# Reshaping a nanobody against a putative quinol monooxygenase

The target is a putative quinol monooxygenase from Micrococcales, possibly one domain of a larger protein.

Target sequence: MEHVDLIAAIDVTPGEVDAVRDLLAQYAEEVRSEAGNLRFEVYAADGEPSRILVVERYEDPAAFEVHLADPRNAAFNAALEDVLDGAGSRLTMLRRLV

The binder is a nanobody of 122 residues, numbered sequentially along its chain, with binding loops CDR1, CDR2 and CDR3.

Starting sequence: QVQLQESGGGLVQAGGSLRLSCAASGRTFSINYMGWFRQAPGKEREFVAAVMWYVGTTYNADSVKGRFTISRDNAKNTVSLQMNSLKPEDTAVYYCAALLLGSADYLNMKYWGQGTQVTVSS

Backbone model:
Amino acid sequence: MEHVDLIAAIDVTPGEVDAVRDLLAQYAEEVRSEAGNLRFEVYAADGEPSRILVVERYEDPAAFEVHLADPRNAAFNAALEDVLDGAGSRLTMLRRLV
Amino acid sequence: QVQLQESGGGLVQAGGSLRLSCAASGRTFSINYMGWFRQAPGKEREFVAAVMWYVGTTYNADSVKGRFTISRDNAKNTVSLQMNSLKPEDTAVYYCAALLLGSADYLNMKYWGQGTQVTVSS
């Protein structure tokens, strides 16, 4: 199994949560339309509405490369940075243990 | 904005080894690829090696394959180039480079360090 698993963490400035949620809702539809995307689920940490976590899975490293090179990815990241005054998402690549 | 700082250059005898390091700072979350290029006097800058930042896939120019190894350390925001079996023709200024999210064209990197000199004597 060569799936790529990751979590994207976004710490949202208080007052900007609605704007970031709207950006993510639109972007999630675009990502889910990618042939190689197997999971794109957006959560807020329970009790911490400004701490957004996105759980992602791609079919393989090539599928993830397509995702990261997609102009829509760059456009989303630019919009996010604009809303968050230069902050963005932090990606943590995951390795399955069980 | 991403800032890149190379270290580890110097003078080495043919057949020897050298390790270059490059520290990235600034908006490092936007990095998709990091890599090394080199430029010898009177020649155009040429690709040496690249690594895909998050998944770790590496690419090497044919002229250095089997001799040079690129690696990255995401926690320290660094990329390294291990250079073995060095030849006089490897003499050049070596540049660290980075390509941001939204492109996979690692032969056309966007951010560049100042360069570090590597000199291989016969």

The site on the target spans a helical surface that includes F64, E65 and L68, strand residues such as L91 and M93, and the loop from A87 to S89. All structures and outcomes here come from computed predictions, not from measurements of binding. Each trial makes one or more replacements in the running best, initially the starting design, and is compared with it.

## R27S

What happens when R27, in the binder's CDR1, becomes serine? The replacement is predicted to be harmful. Arginine forms a salt bridge with target E81, which short, uncharged serine cannot reproduce, and the variant has no reliable placement on the target. The lost charge pair may matter in this starting design.

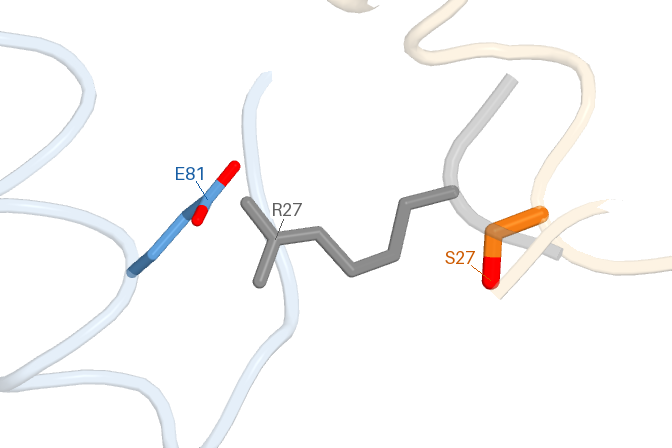
R27S beside target E81, with the old side chain in gray, the new one in orange and target residues in blue. Throughout, dashed lines are the polar contacts of just the one model drawn; some don't hold up in repeat predictions, and the text doesn't count them.

## F29N+A104G+K110R

How does F29N+A104G+K110R fare? It is far inferior by the score, and its binding position is uncertain. Beforehand, binder F29 rests against target E81, binder A104 grazes target E65 and A69, and binder K110 has no lasting contact. Losing the aromatic ring or loosening CDR3 with glycine could contribute, but the effects cannot be separated.

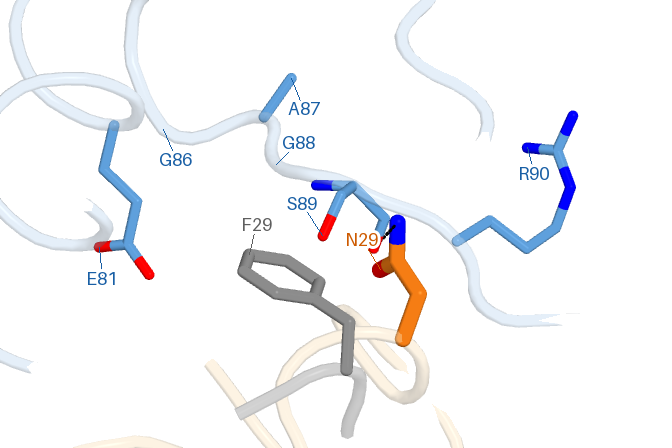
F29N with target E81 and G86 through R90.

## F29H+N32Q+G102K

What comes of F29H+N32Q+G102K? The combination is predicted to destabilize the complex greatly, leaving no dependable pose. In the running best, binder F29 lies against target E81, N32 lies against target L68, and G102 makes a backbone-to-backbone hydrogen bond with that same leucine. A long lysine may be hard to fit where backbones meet, though any of the replacements could be responsible.

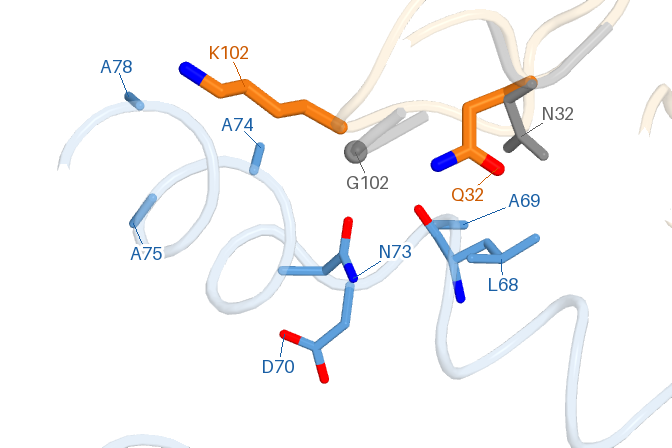
G102K and N32Q, laid onto the earlier design's pose, near target L68, A69, N73 and A74.

## F29L

What does F29L do on its own? It is predicted to be beneficial and becomes the running best. Phenylalanine sits against target E81, whereas leucine settles against target G88 and R90. Binder N32 also gains a hydrogen bond to target E65, and binder Y54 now meets target L68. The flexible aliphatic side chain may let CDR1 seat differently along the target's loop.

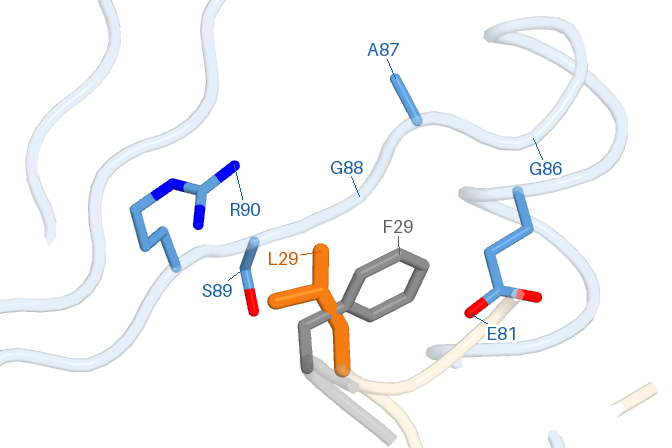
F29L with target E81, G88, R90 and neighboring loop residues.

## M52N

What if M52, in the binder's CDR2, becomes asparagine? This is predicted to be helpful, and it joins F29L in the running best. Both side chains rest against target E65, but binder Y54 gains packing with target F64, and binder V55 with target V4 and P61. Binder N32 loses its hydrogen bond to target E65. A shorter residue plausibly lets the CDR2 tip settle onto the nonpolar patch.

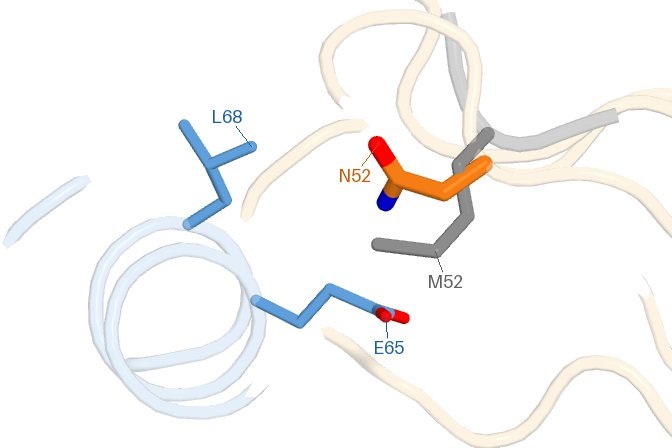
M52N near target E65 and L68.

## L99N

How does the design respond to L99N in CDR3? The variant is inferior by the score and is set aside. Neither leucine nor asparagine holds a steady contact with the target, so the contacts do not explain the decline.

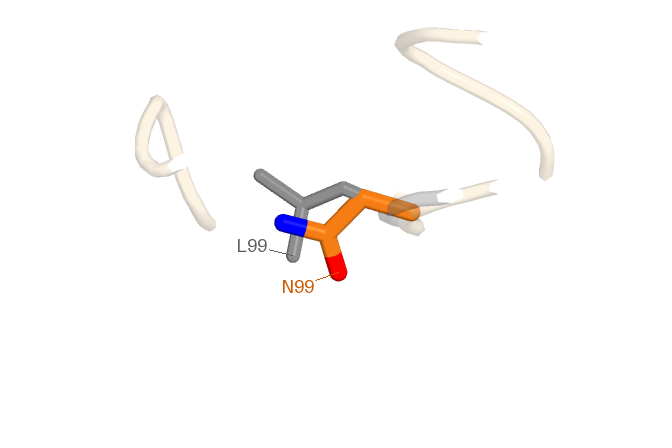
L99N, with no target residue close enough to be drawn.

## N32S

What follows from shortening binder N32 to serine? The replacement is predicted to be deleterious. Asparagine lies against target L68, while serine makes no persistent contact. A backbone hydrogen bond between binder S103 and target A69 also disappears, suggesting that position 32 influences how CDR3 meets the helix.

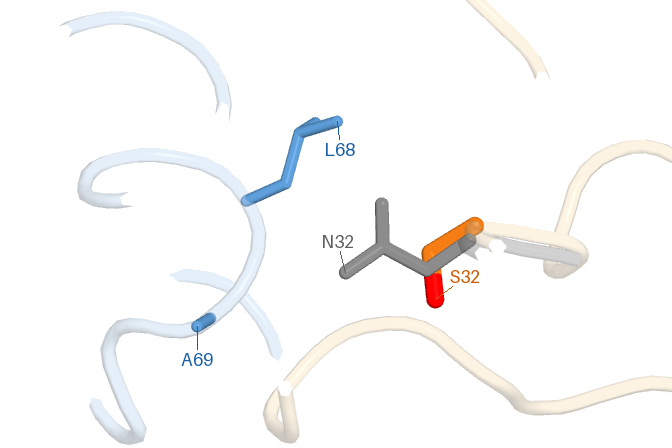
N32S near target L68 and A69.

## N52P

What is the effect of proline at binder position 52? N52P is predicted to be neutral, and the running best keeps asparagine. Proline gives up the packing on target E65. Binder V55 loses touch with target V4 and E65, and binder T57 loses its hydrogen bond to that glutamate, while binder L29 gains packing with target R90. These contacts do not readily explain a tie, but compact size may matter more here than a polar group.

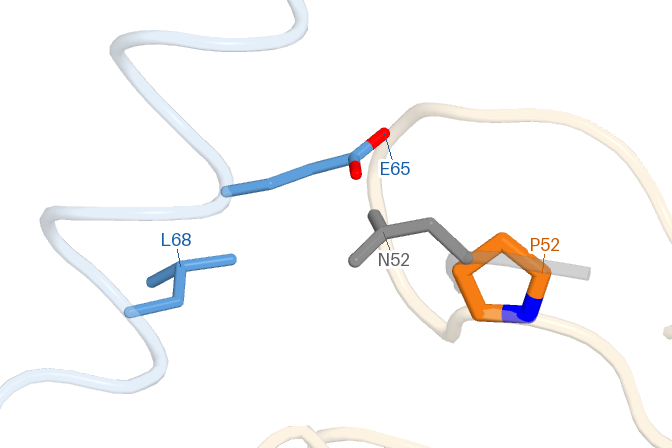
N52P near target E65 and L68.

## R27I+L29Y+L99N

Where does R27I+L29Y+L99N lead? It is superior by the score, and all three replacements enter the running best. Isoleucine gives up the salt bridge to target E81. Binder position 29 moves from grazing target R90 to grazing target A87, G88 and S89, and position 99 still has no steady contact.

Elsewhere, binder L101 trades target L68 for L91, and binder A104 gains packing with target A69. Binder N32 and Y54 lose their packing on target L68. The interface seems to reseat, and no single replacement can take the credit. Evidently the salt bridge is dispensable in this setting, and L99N, unfavorable alone, can be part of a favorable set.

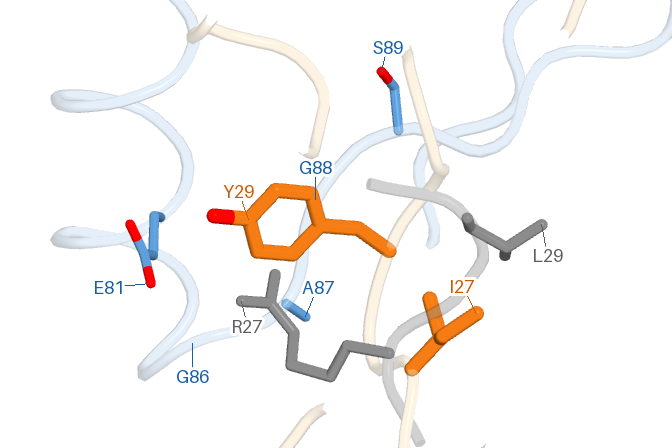
L29Y and R27I, with the old binder laid onto the new pose, near target E81 and G86 through S89.

## G102F

What happens when binder G102 becomes phenylalanine? The change is predicted to be very harmful. Glycine lightly brushes target N73, A74 and N77, and with the ring added no convincing pose emerges. There is probably little room against this helix, or the loop needs a backbone shape that glycine adopts most easily.

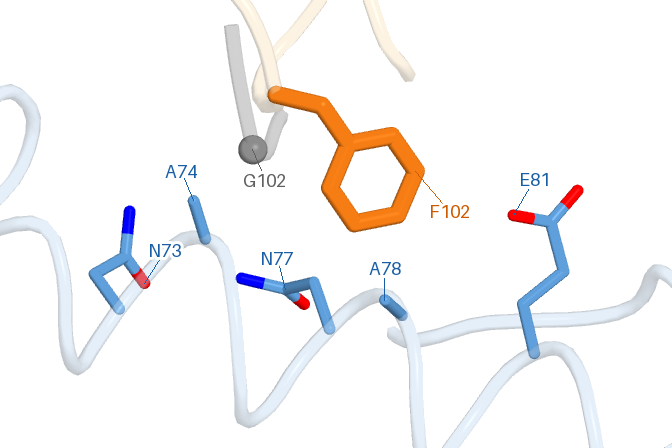
G102F near target N73, A74, N77, A78 and E81.

## Y33H

How does histidine compare with tyrosine at binder position 33? Y33H is predicted to be strongly deleterious. Tyrosine hydrogen-bonds to target E65, whereas histidine keeps no steady contact. Histidine can also donate hydrogen bonds, but it probably lacks the reach of tyrosine's hydroxyl.

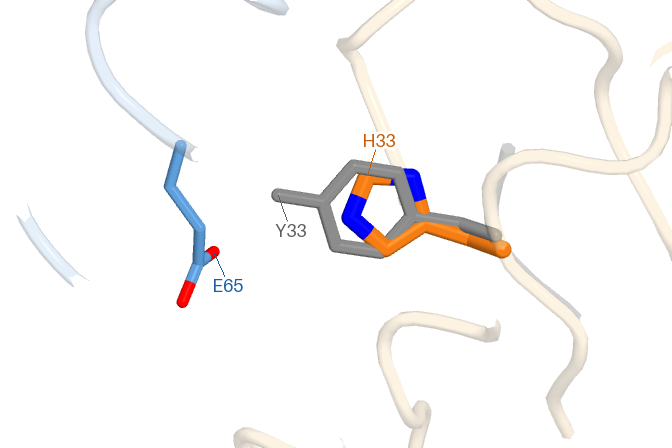
Y33H beside target E65.

## Y29F+Y59T+L101M

What results from Y29F+Y59T+L101M? The set is predicted to destabilize the complex. Binder position 29 stays in only light contact, now with target E81, G86 and S89. Binder Y59 both packs against and hydrogen-bonds to target E65, and threonine does neither. Methionine at binder position 101 rests on target L68 instead of L91. The loss at the glutamate is a plausible cause, but it is not isolated.

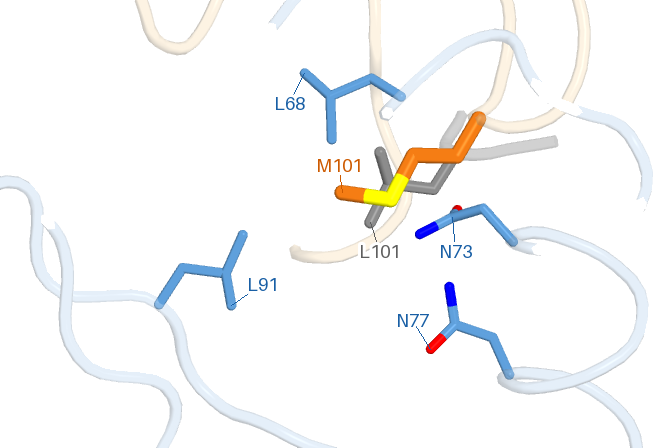
L101M, with the old binder laid onto the new pose, near target L68, N73, N77 and L91.

## S30G+N32M+G102L

How does S30G+N32M+G102L turn out? It is far inferior by the score, with no trustworthy placement. The original residues make only glancing contacts: binder S30 with target S89, N32 with target L68, and G102 with target N73, A74 and N77. Crowding at position 102 would agree with G102F, although the CDR1 replacements may contribute.

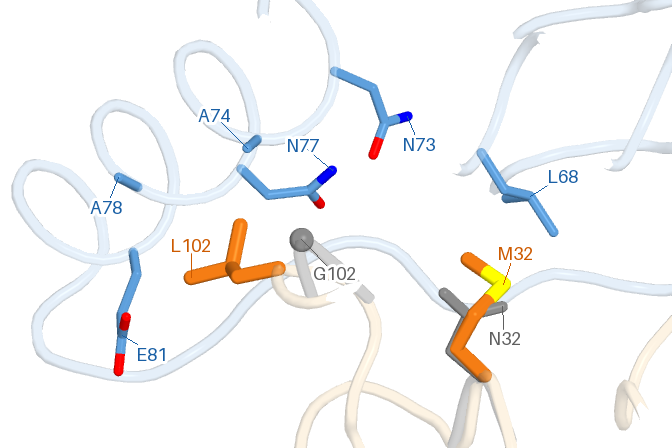
G102L and N32M, laid onto the earlier design's pose, near target L68, N73, A74 and N77.

## S30W+N32F+V55M

What does S30W+N32F+V55M bring? It is predicted to destabilize the complex severely, and the pose becomes uncertain. Binder S30 and N32 only skim the target, while V55 nestles among target V4, P61, F64 and E65. Every replacement adds bulk, so overcrowding is a reasonable guess, without showing where.

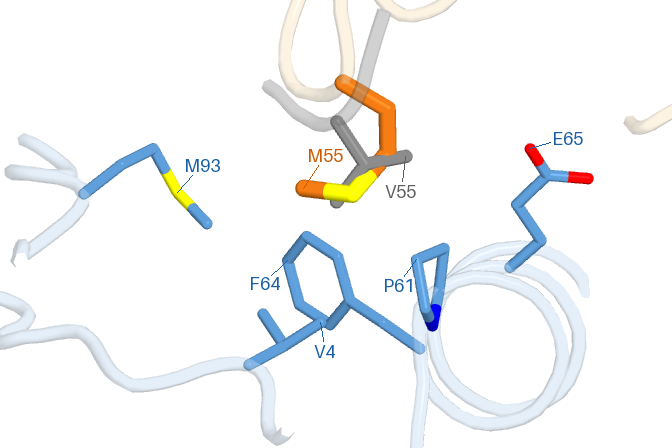
V55M among target V4, P61, F64, E65 and M93.

## Y59I+G102Y+A104K

What about Y59I+G102Y+A104K? The combination is predicted to be highly deleterious and yields no reliable pose. It removes the binder hydroxyl that bonds to target E65, puts a ring where glycine skims target N73, A74 and N77, and places lysine where alanine meets target A69. Each is a conceivable liability.

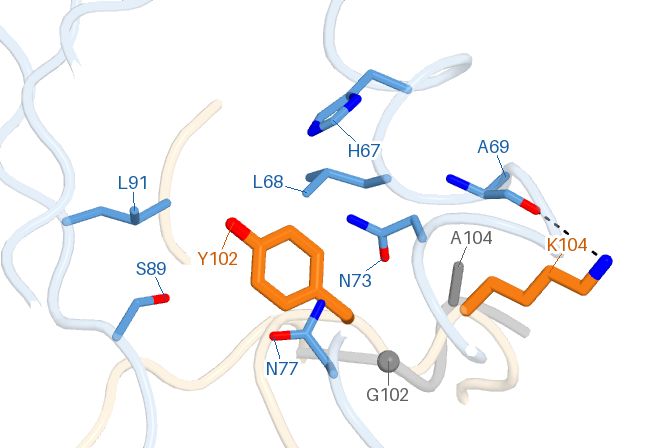
G102Y and A104K near target L68, A69, N73, N77 and L91.

## T28V+S30T+Y59L

How does the complex respond to T28V+S30T+Y59L? The variant is much inferior by the score. Binder position 28 has no steady contact either way, and position 30 loses its faint touch on target S89. Leucine at 59 keeps neither tyrosine's hydrogen bond nor its packing with target E65, and binder N52 loses its packing there too. Weaker engagement of this glutamate is the likeliest explanation, though the CDR1 replacements cannot be excluded.

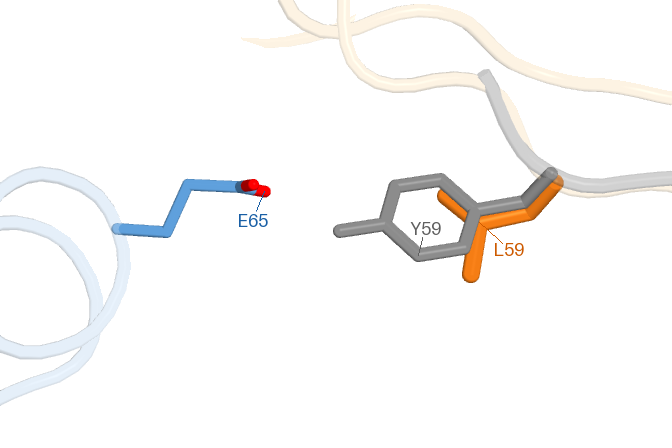
Y59L beside target E65.

## N32E

What does glutamate do at binder position 32? N32E is predicted to be markedly harmful. Yet it packs against target L68, which asparagine only grazes. Binder Y29 also gains packing with target A87, binder S30 a hydrogen bond to the backbone of target L91, and binder N52 one to target E65. The contacts do not explain the outcome. One possibility is the cost of placing a negative charge beside a leucine and near target E65.

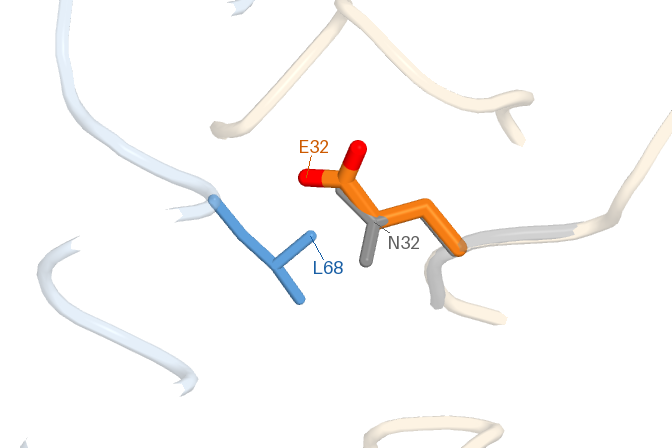
N32E beside target L68.

## Y29R+Y59F+L101P

What is the outcome of Y29R+Y59F+L101P? It is predicted to destabilize the complex substantially. Arginine improves on tyrosine's light touch, forming a salt bridge with target E81 and packing against target A87 and G88. Binder S30 gains a hydrogen bond to the backbone of target L91, and binder A104 gains packing with target L68. However, phenylalanine at 59 lacks the hydroxyl and only grazes target E65, and proline at 101 leaves target L91 to brush N77 and S89. These losses may outweigh the gains.

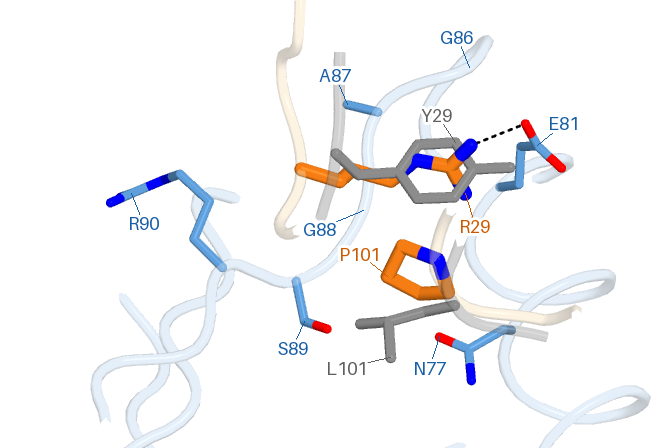
Y29R and L101P near target N77, E81 and G86 through R90.

## The resulting design

The overall best carries R27I+F29Y+M52N+L99N relative to the start. It is far superior to the starting design by the score, and its predicted interface is moderately confident.

Final sequence: QVQLQESGGGLVQAGGSLRLSCAASGITYSINYMGWFRQAPGKEREFVAAVNWYVGTTYNADSVKGRFTISRDNAKNTVSLQMNSLKPEDTAVYYCAANLLGSADYLNMKYWGQGTQVTVSS

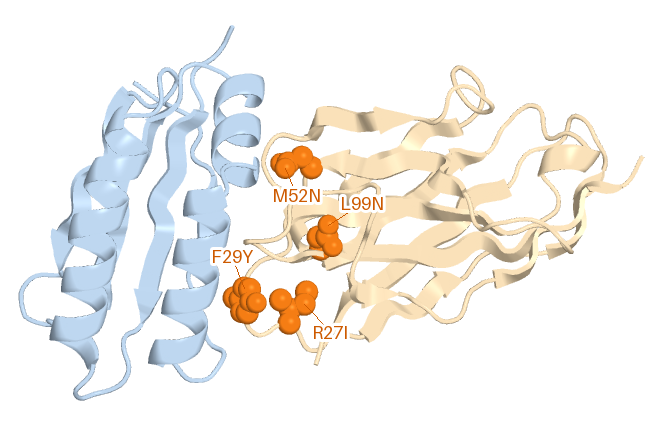
The whole final complex, with the target pale blue, the binder pale orange and side chains that differ from the start as orange spheres.

## What the target wants from a binder

The predictions favor surrounding target E65 with neutral hydrogen-bond donors: binder Y33, T57 and Y59, with compact N52 packed alongside. The evidence is direct for Y33 and suggestive for Y59, whose replacements all come in unfavorable combinations.

They also favor nonpolar cover for the adjoining surface. Binder Y54 lies on target F64, L91 and M93, and binder V55 fits among target V4, P61, F64 and E65. From CDR3, L101 meets target L91 and small A104 meets target A69.

Glycine is favored at binder position 102, where every variant with a side chain loses a reliable pose. At position 32, asparagine is preferred to both serine and glutamate. The predictions argue against bulk beside target N73, A74 and N77, against shortening the tyrosines that reach target E65, and against assuming that extra contacts or a salt bridge to target E81 will improve a design.